Mutating a minibinder against the thioesterase YigI

The target is the medium/long-chain acyl-CoA thioesterase YigI from Pseudomonadota.

Target sequence: MKLQPVNPNYKSLVRKSFAKQGLMGHIGAELITIRPGFSEIHLPYCNSVSQQHGLFHGGVTASILDTAGGYAGLSLFDADDGVLTVEFKVNLIAPAMGDDLIARGEVVKYGKSLTVTRGEAIVIKNGVKTPCAIMQQTLMRIVDQPDVTG

Starting binder sequence: SKENEASLDALFKNLGDVFPRTMRAKNKIEAEGASDEARAVLKELEAKVAELRAKIVGVLDSTPEQVRRDIQAAEGFLARVRAVLAKLIALLQ

The two are predicted to dock like this:
């Protein structure tokens, strides 16, 4: 079933919000795909995102999953609304060894105030994809706060 | 327009291709070493990928009159970035 966005300019809104994220810029993450209720973030490996054994750091994986889920939710909100994460849980289910890390977030259920998302992270090594993390997330829709939009 | 949206979506997807390939080349150079020429080309490529990203993101603020021109400029710059990437890949073989 195809989700329909309330804001016809949701792509531009989400991409502008992502461009303002200092952490995503710092680690070299890119928002590649944004659709109603779905987003996909890519992070290429570099030493600054590694943990002590040369894997993608679990905290970095969690960061891009949180962000991907957040933008999946934001894509469905009104133009002036913001989004904040209430909670999220990440299970790191395999070693994230590889060249690229992909985080996908999708809306499971959304309501007036709360939106539930899920996420999956996939590491790619020499073209071979391995699921390495799963996430469940709860977002809060922020309305009527001009300094919390996007 | 829908044509401009599709072009911008494609630009972001192309950024998602060239940036990881640049980082893979960088990681290979750091792990295995490379000629001075390859290192210089990598430095140029990193700067151009950063500039490409800025051009693509900048389209988000383009006026309706300017958006097509800004998309076309980004598309032309992408072609230059891909040429530098190809040169680097050849130097690392």
């Amino acid at each position: 079933m195809k989700l329909q966005p309330v804001n016809p300019n949701y792509k531009s809104l989400v991409r502008k919000s992502f461009a303002k994220q200092g952490l995503m810029g710092h680690i070299g993450a890119e928002l590649i795909t944004i659709r109603p209720g779905f987003s996909e973030i890519h992070l290429p490996y570099c030493n600054s995102v590694s943990q002590q054994h040369g894997l993608f750091h679990g905290g970095v994986t969690a960061s891009i999953l949180d962000t991907a889920g957040g933008y999946a939710g934001l894509s469905l909100f009104d133009a002036d609304d913001g989004v904040l994460t209430v909670e999220f849980k990440v299970n790191l289910i395999a070693p994230a060894m590889g060249d690229d890390l992909i985080a996908r977030g999708e809306v499971v259920k959304y309501g007036k105030s709360l939106t539930v998302t899920r996420g999956e992270a996939i590491v790619i090594k020499n073209g071979v994809k391995t699921p390495c993390a799963i996430m469940q997330q709860t977002l809060m829709r922020i309305v009527d706060q001009p300094d919390v939009t996007g | 327009s829908k044509e401009n949206e599709a072009s911008l979506d494609a630009l972001f997807k192309n950024l998602g291709d060239v940036f990881p390939r640049t980082m893979r080349a960088k990681n290979k150079i750091e792990a295995e070493g490379a000629s001075d020429e390859a290192r210089a080309v990598l430095k140029e490529l990193e700067a151009k990928v950063a500039e490409l990203r800025a051009k693509i993101v900048g389209v988000l603020d383009s006026t309706p009159e300017q958006v097509r021109r800004d998309i076309q400029a980004a598309e032309g710059f992408l072609a230059r970035v891909r040429a530098v990437l190809a040169k680097l890949i050849a130097l690392l073989q």

All structures and binding effects here are computed, and only experiments could confirm them.

1. The binder mutation p.Asn27Ile, in helix 1, is predicted to impair binding relative to the starting design. Asn27 hydrogen-bonds to the backbone of target Tyr45, in a loop, which an isoleucine side chain cannot do. The candidate has no reliable pose, so the missing bond is only a plausible cause. The starting design remains the current lead.

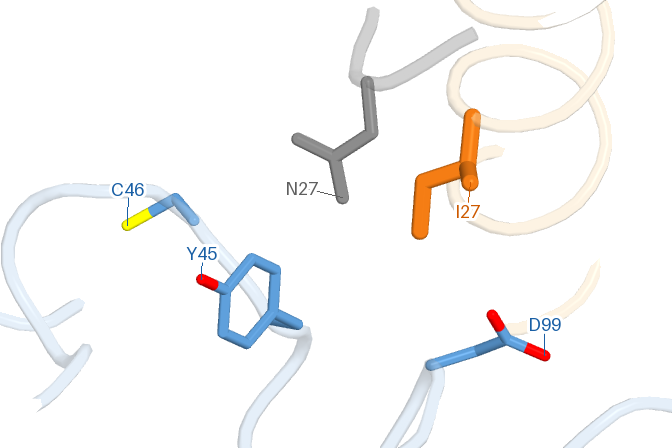
Close-up of p.Asn27Ile by target Tyr45, Cys46 and Asp99, with the old side chain gray, the new one orange and target residues blue. These views use one predicted model apiece and draw its polar contacts as dashes; some don't hold up in repeat predictions, and the text doesn't count them.

2. Together, p.Phe19Lys and p.Val67Lys are strongly favored by the calculation. In helix 1, Phe19 rests against target Gly28, Glu30 and Pro44. Lysine gives up Pro44 but adds a salt bridge to Glu30 and a hydrogen bond to the Gly28 backbone, while binder Met23 gains contact with target Cys46. Position 67, in helix 3, has no lasting target contact either way. A flexible, positive side chain plausibly suits this acidic spot, though neither mutation is tested alone. This candidate becomes the current lead.

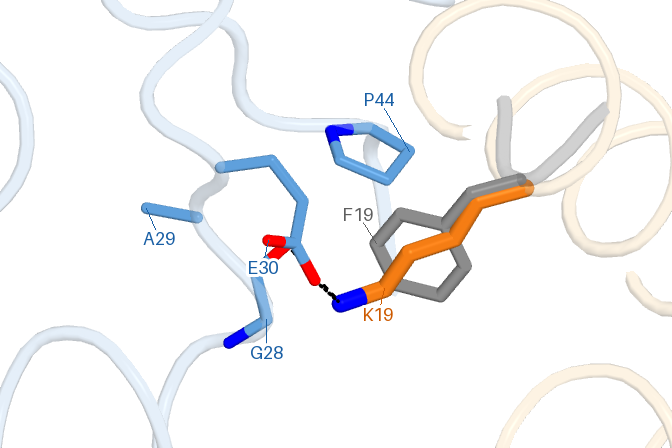
p.Phe19Lys beside target Gly28, Ala29, Glu30 and Pro44.

3. The pair p.Ala6Glu and p.Thr63Ser performs about as well as the current lead in silico. Neither position, in helix 1 and a loop respectively, engages the target steadily before or after. A salt bridge appears between binder Asp9 and target Arg15 without evident benefit, and the pair is not kept.

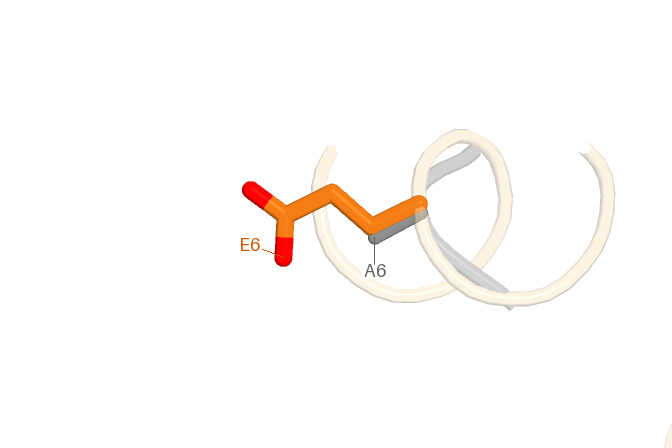
p.Ala6Glu, with no target residue near enough to draw.

4. Predicted binding is essentially unchanged by p.Lys13Glu. In helix 1, Lys13 only grazes target Ile32 and Thr33, and glutamate grazes Ile32. Such slight contact with uncharged residues may explain why reversing the charge matters little. Lys13 stays.

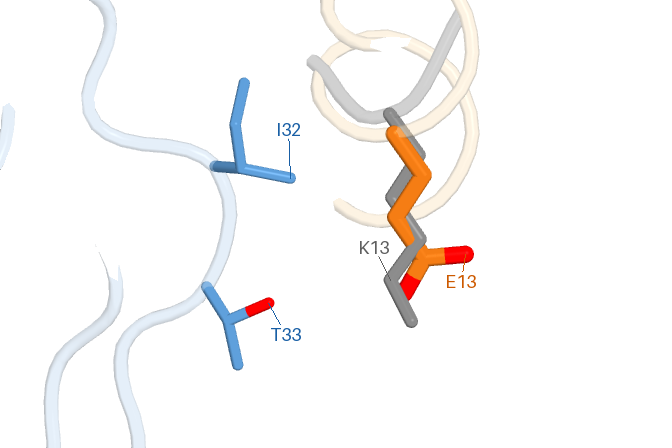
p.Lys13Glu near target Ile32 and Thr33.

5. Combining p.Asp9Thr with p.Leu15Gly is predicted to destabilize the complex severely. In the current lead, Asp9 forms a salt bridge with target Lys11, and Leu15 lies against target Glu30. Threonine lacks the charge, while glycine removes a side chain and may loosen helix 1. No dependable pose emerges to separate these explanations, and both mutations are dropped.

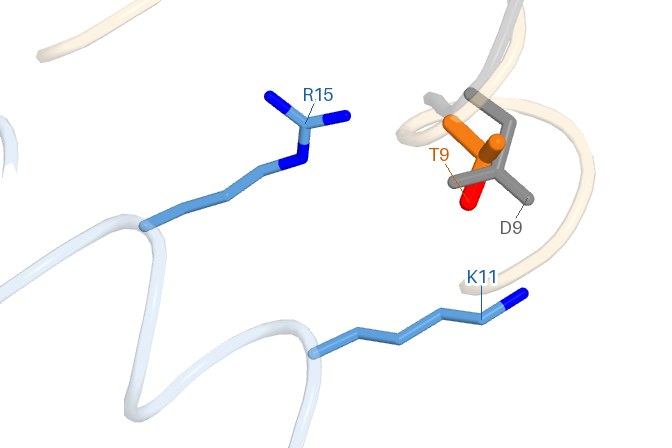
p.Asp9Thr with target Lys11 and Arg15.

6. The candidate carrying p.Asp9Tyr and p.Pro20Ile underperforms by a wide margin in silico and is set aside. Tyrosine cannot reproduce the charge pairing with target Lys11, and isoleucine replaces a helix 1 proline that sits against target Pro44. The pose is again uncertain. Both candidates lacking Asp9 fare poorly, suggesting that its charge matters, but each carries a second mutation.

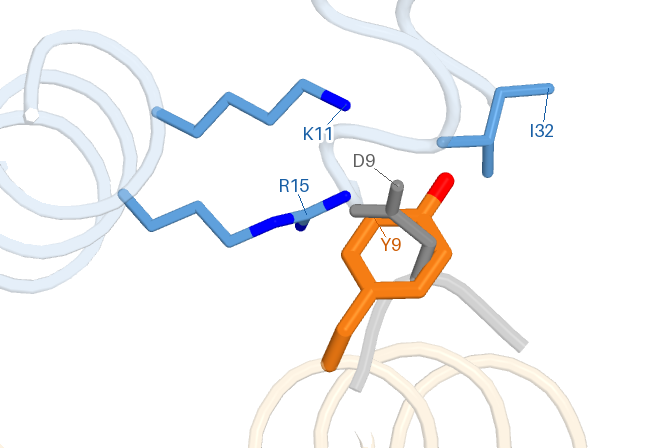
p.Asp9Tyr with target Lys11, Arg15 and Ile32.

7. The calculation strongly disfavors p.Phe12Tyr with p.Arg53Asn. At position 12 in helix 1, either ring lies against target Arg15. In helix 2, Arg53 presses against target Glu30 and forms a salt bridge with it, whereas the shorter, neutral asparagine scarcely reaches it. Binder Lys19 also loses target Gly28, and binder Arg24 no longer rests on target Asp99. The lost charge pair seems the likelier cause, although the added hydroxyl may contribute. The current lead stands.

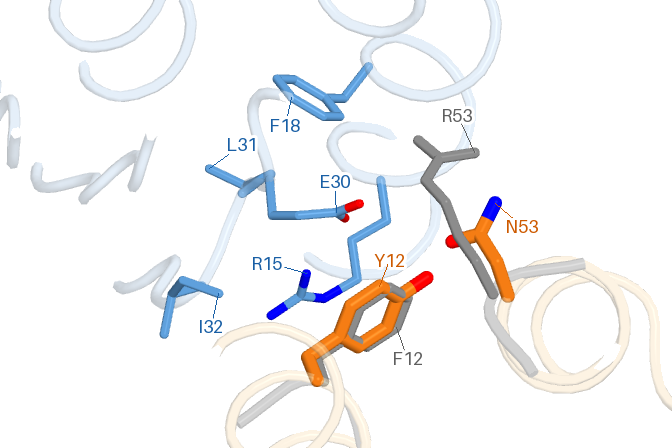
p.Phe12Tyr and p.Arg53Asn among target Arg15, Phe18, Glu30, Leu31 and Ile32.

8. Introducing p.Phe12Met and p.Leu60Val is predicted to impair binding. Met12 meets target Ile32 instead of Arg15. In helix 2, Val60 still touches Arg15 and Lys16 of the target helix, but lacks the hydrogen bond that the Leu60 backbone makes to Lys16. New contacts from binder Leu8 and Asp9 to target Arg15, and from binder Pro20 to target Asp100, do not compensate. The original side chains may seat the binder better, and both stay.

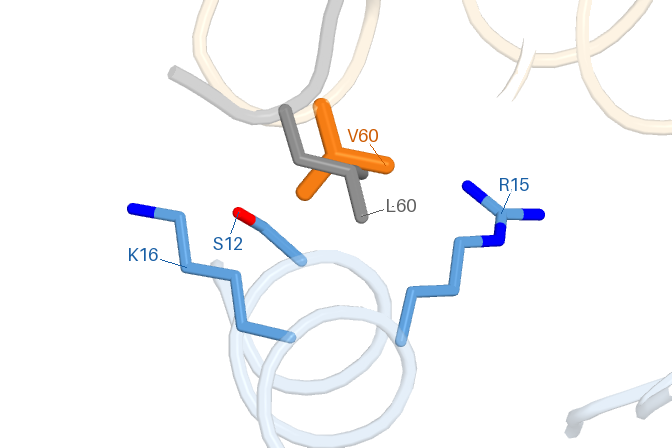
p.Leu60Val beside target Ser12, Arg15 and Lys16.

9. With p.Asp17Glu and p.Met23Gln, both in helix 1, the candidate outperforms the current lead in silico. Position 17 makes no steady target contact with either acid, and Gln23 lies against target Pro44 and Cys46 just as methionine does. The contacts therefore do not explain the gain. Glutamate generally suits helices better than aspartate, and glutamine may suit a partly exposed site, but neither can be credited individually. Both enter the current lead.

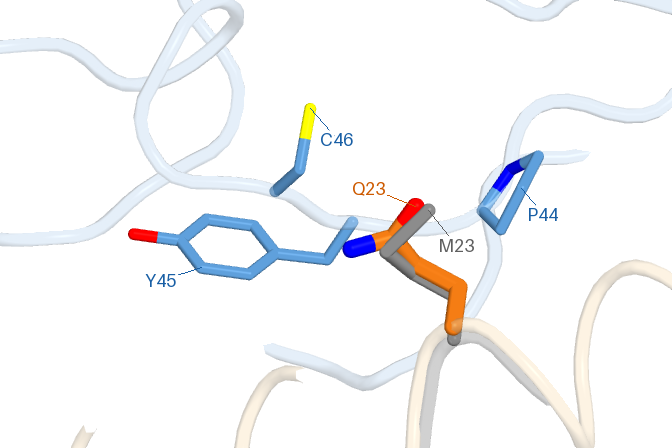
p.Met23Gln beside target Pro44, Tyr45 and Cys46.

10. A large destabilization of the complex is predicted for p.Lys19Met with p.Arg24Trp. Met19 touches target Glu30 and Pro44, but loses the salt bridge and the bond to Gly28. In helix 1, Arg24 leans on target Asp99 and pairs with Asp100, while tryptophan only brushes Asp99. The salt bridge from binder Glu5 to target Lys11 also disappears. Despite new contacts elsewhere, removing positive charges that face target acids appears costly. Neither mutation is kept.

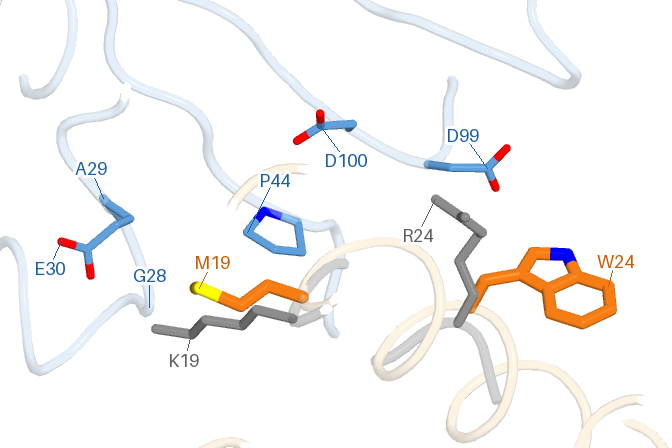
p.Lys19Met and p.Arg24Trp with target Gly28, Glu30, Pro44, Asp99 and Asp100.

11. The single mutation p.Gly16Pro is heavily disfavored by the calculation. Gly16 skims target Ile32 and His42. Proline makes fuller contact with Ile32, and binder Asp9 and Leu60 pick up target Arg15 and Ser12, so the contacts alone do not account for the result. Proline lacks a backbone NH and may distort helix 1, which carries most of the interface. Gly16 is retained.

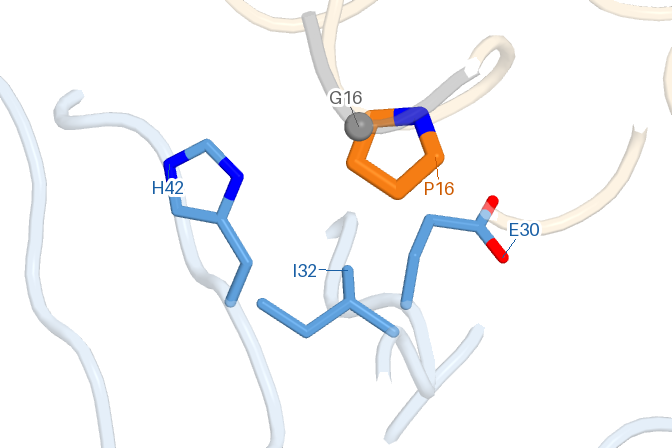
p.Gly16Pro near target Glu30, Ile32 and His42.

12. The binder mutations p.Lys19Ala and p.Glu30Gly together underperform in silico. Ala19 still touches target Glu30, but offers neither the salt bridge nor the bond to target Gly28. Binder Arg24 and Arg53 also stop resting on target Asp99 and Glu30, respectively. The binder's own position 30 has no steady target contact, though glycine could weaken helix 1 there. The result again fits a preference for Lys19 without isolating it, and the current lead holds.

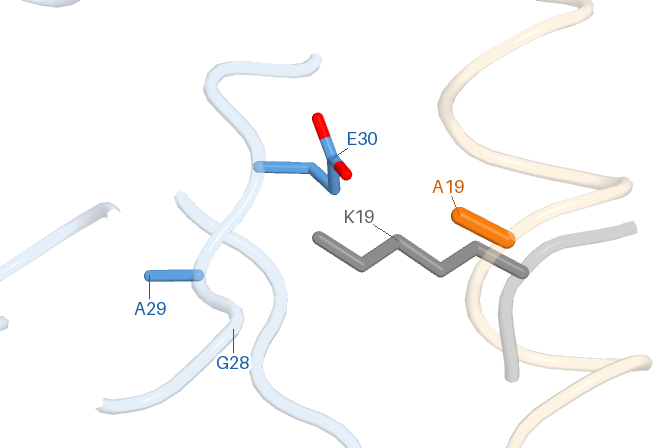
p.Lys19Ala beside target Gly28, Ala29 and Glu30.

13. On its own, p.Pro20Ser is predicted to improve binding greatly. Pro20 sits against target Pro44, whereas serine hydrogen-bonds to target Asp100. Binder Arg24 shifts its salt bridge from Asp100 to Asp99, so both acids now have partners, although binder Lys19 lies less closely against target Gly28. The small hydroxyl probably suits this acidic patch, and removing proline may also relax helix 1. This candidate becomes the current lead.

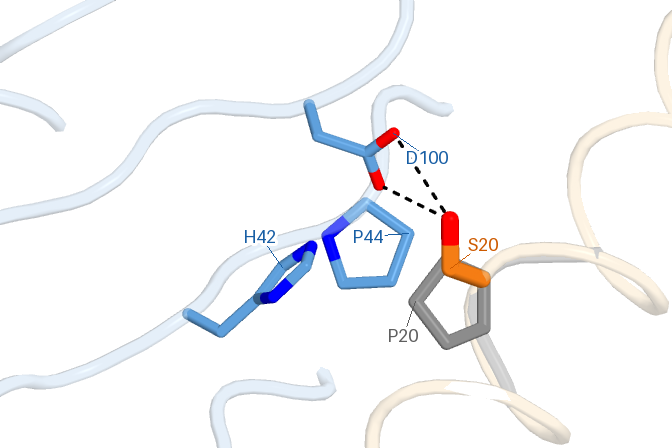
p.Pro20Ser with target His42, Pro44 and Asp100.

14. The combination of p.Arg24Met and p.Arg53Ala is predicted to destabilize the complex. Met24 still lies against target Asp99 but cannot form a salt bridge, and Ala53 loses steady contact with target Glu30. Binder Lys19 also loses its bond to target Gly28, while binder Ser20 gains contact with target Pro44. Nonpolar contact seems a poor substitute for charge pairing here, though each arginine's share is unknown. Both arginines stay.

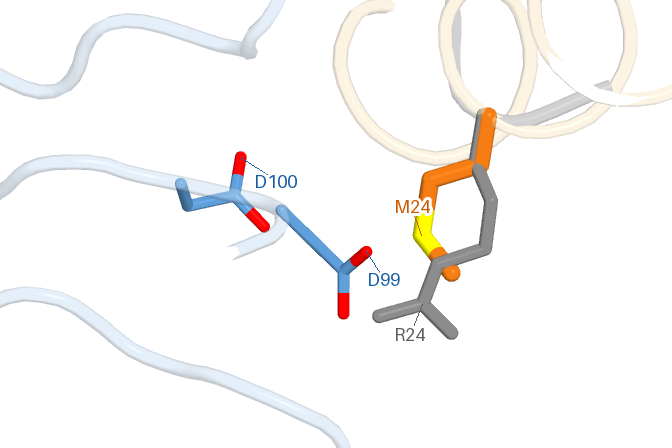
p.Arg24Met beside target Asp99 and Asp100.

15. The calculation is indifferent to p.Arg68Lys. This helix 3 mutation preserves the charge, and neither side chain contacts the target consistently. Binder Arg24 adds a salt bridge to target Asp100 with no clear predicted gain, and the current lead is unchanged.

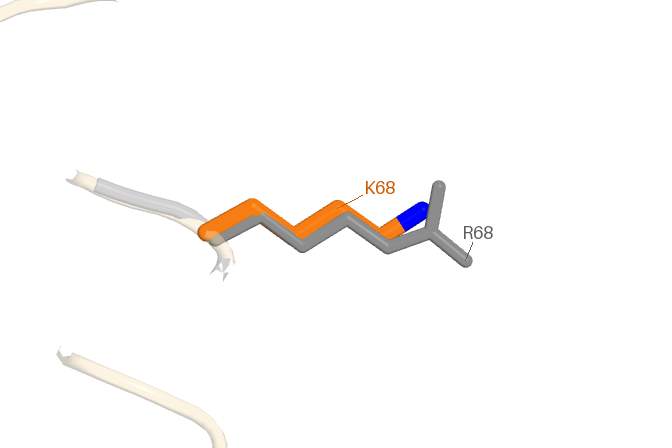
p.Arg68Lys, with no target residue within drawing range.

16. In silico, p.Leu15Asp falls far below the current lead and is discarded. Leu15 provides a neutral surface against target Glu30, whereas aspartate puts a negative charge beside that acid. Binder Arg53 also stops resting on Glu30, although binder Lys19 regains closer contact with target Gly28. Repulsion between like charges is the likely cause.

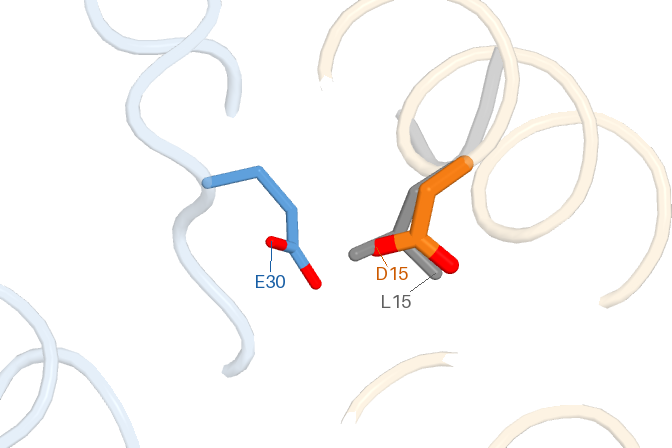
p.Leu15Asp next to target Glu30.

The best design overall is candidate 13, which carries p.Asp17Glu, p.Phe19Lys, p.Pro20Ser, p.Met23Gln and p.Val67Lys. It has a confidently modelled interface and is predicted to bind far better than the starting design.

Final binder sequence: SKENEASLDALFKNLGEVKSRTQRAKNKIEAEGASDEARAVLKELEAKVAELRAKIVGVLDSTPEQKRRDIQAAEGFLARVRAVLAKLIALLQ

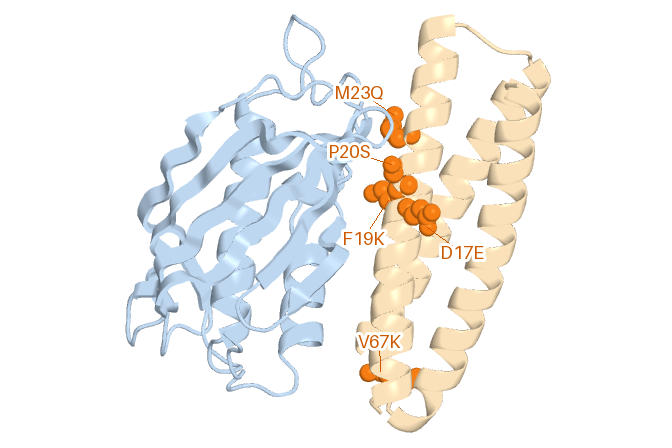
The whole final complex, with the target pale blue, the binder pale orange and side chains that differ from the start as orange spheres.

For this target, the predictions favor a binder that complements each charged patch, mainly from helix 1 with support from helix 2. Around target Glu30, they favor long, positive side chains at binder positions 19 and 53 and a nonpolar leucine at 15, with Lys19 also bonding to the target's Gly28 backbone. Target Asp99 and Asp100 are best served by binder Arg24 and the small hydrogen-bond donor Ser20. Near the target's Pro44 to Cys46 stretch, the preferred binder residues are Gln23 for surface contact and Asn27 for a hydrogen bond to the backbone.

Along the target's basic helix, the favored design pairs binder Glu5 and Asp9 with Lys11, and binder Asp61 with Lys16, while binder Phe12 and Leu60 cover Arg15. The calculations disfavor an acid at binder position 15, proline at 16 or 20, and isoleucine at 27. They also disfavor candidates that neutralize positions 9, 19, 24 or 53, although that evidence comes only from paired mutations.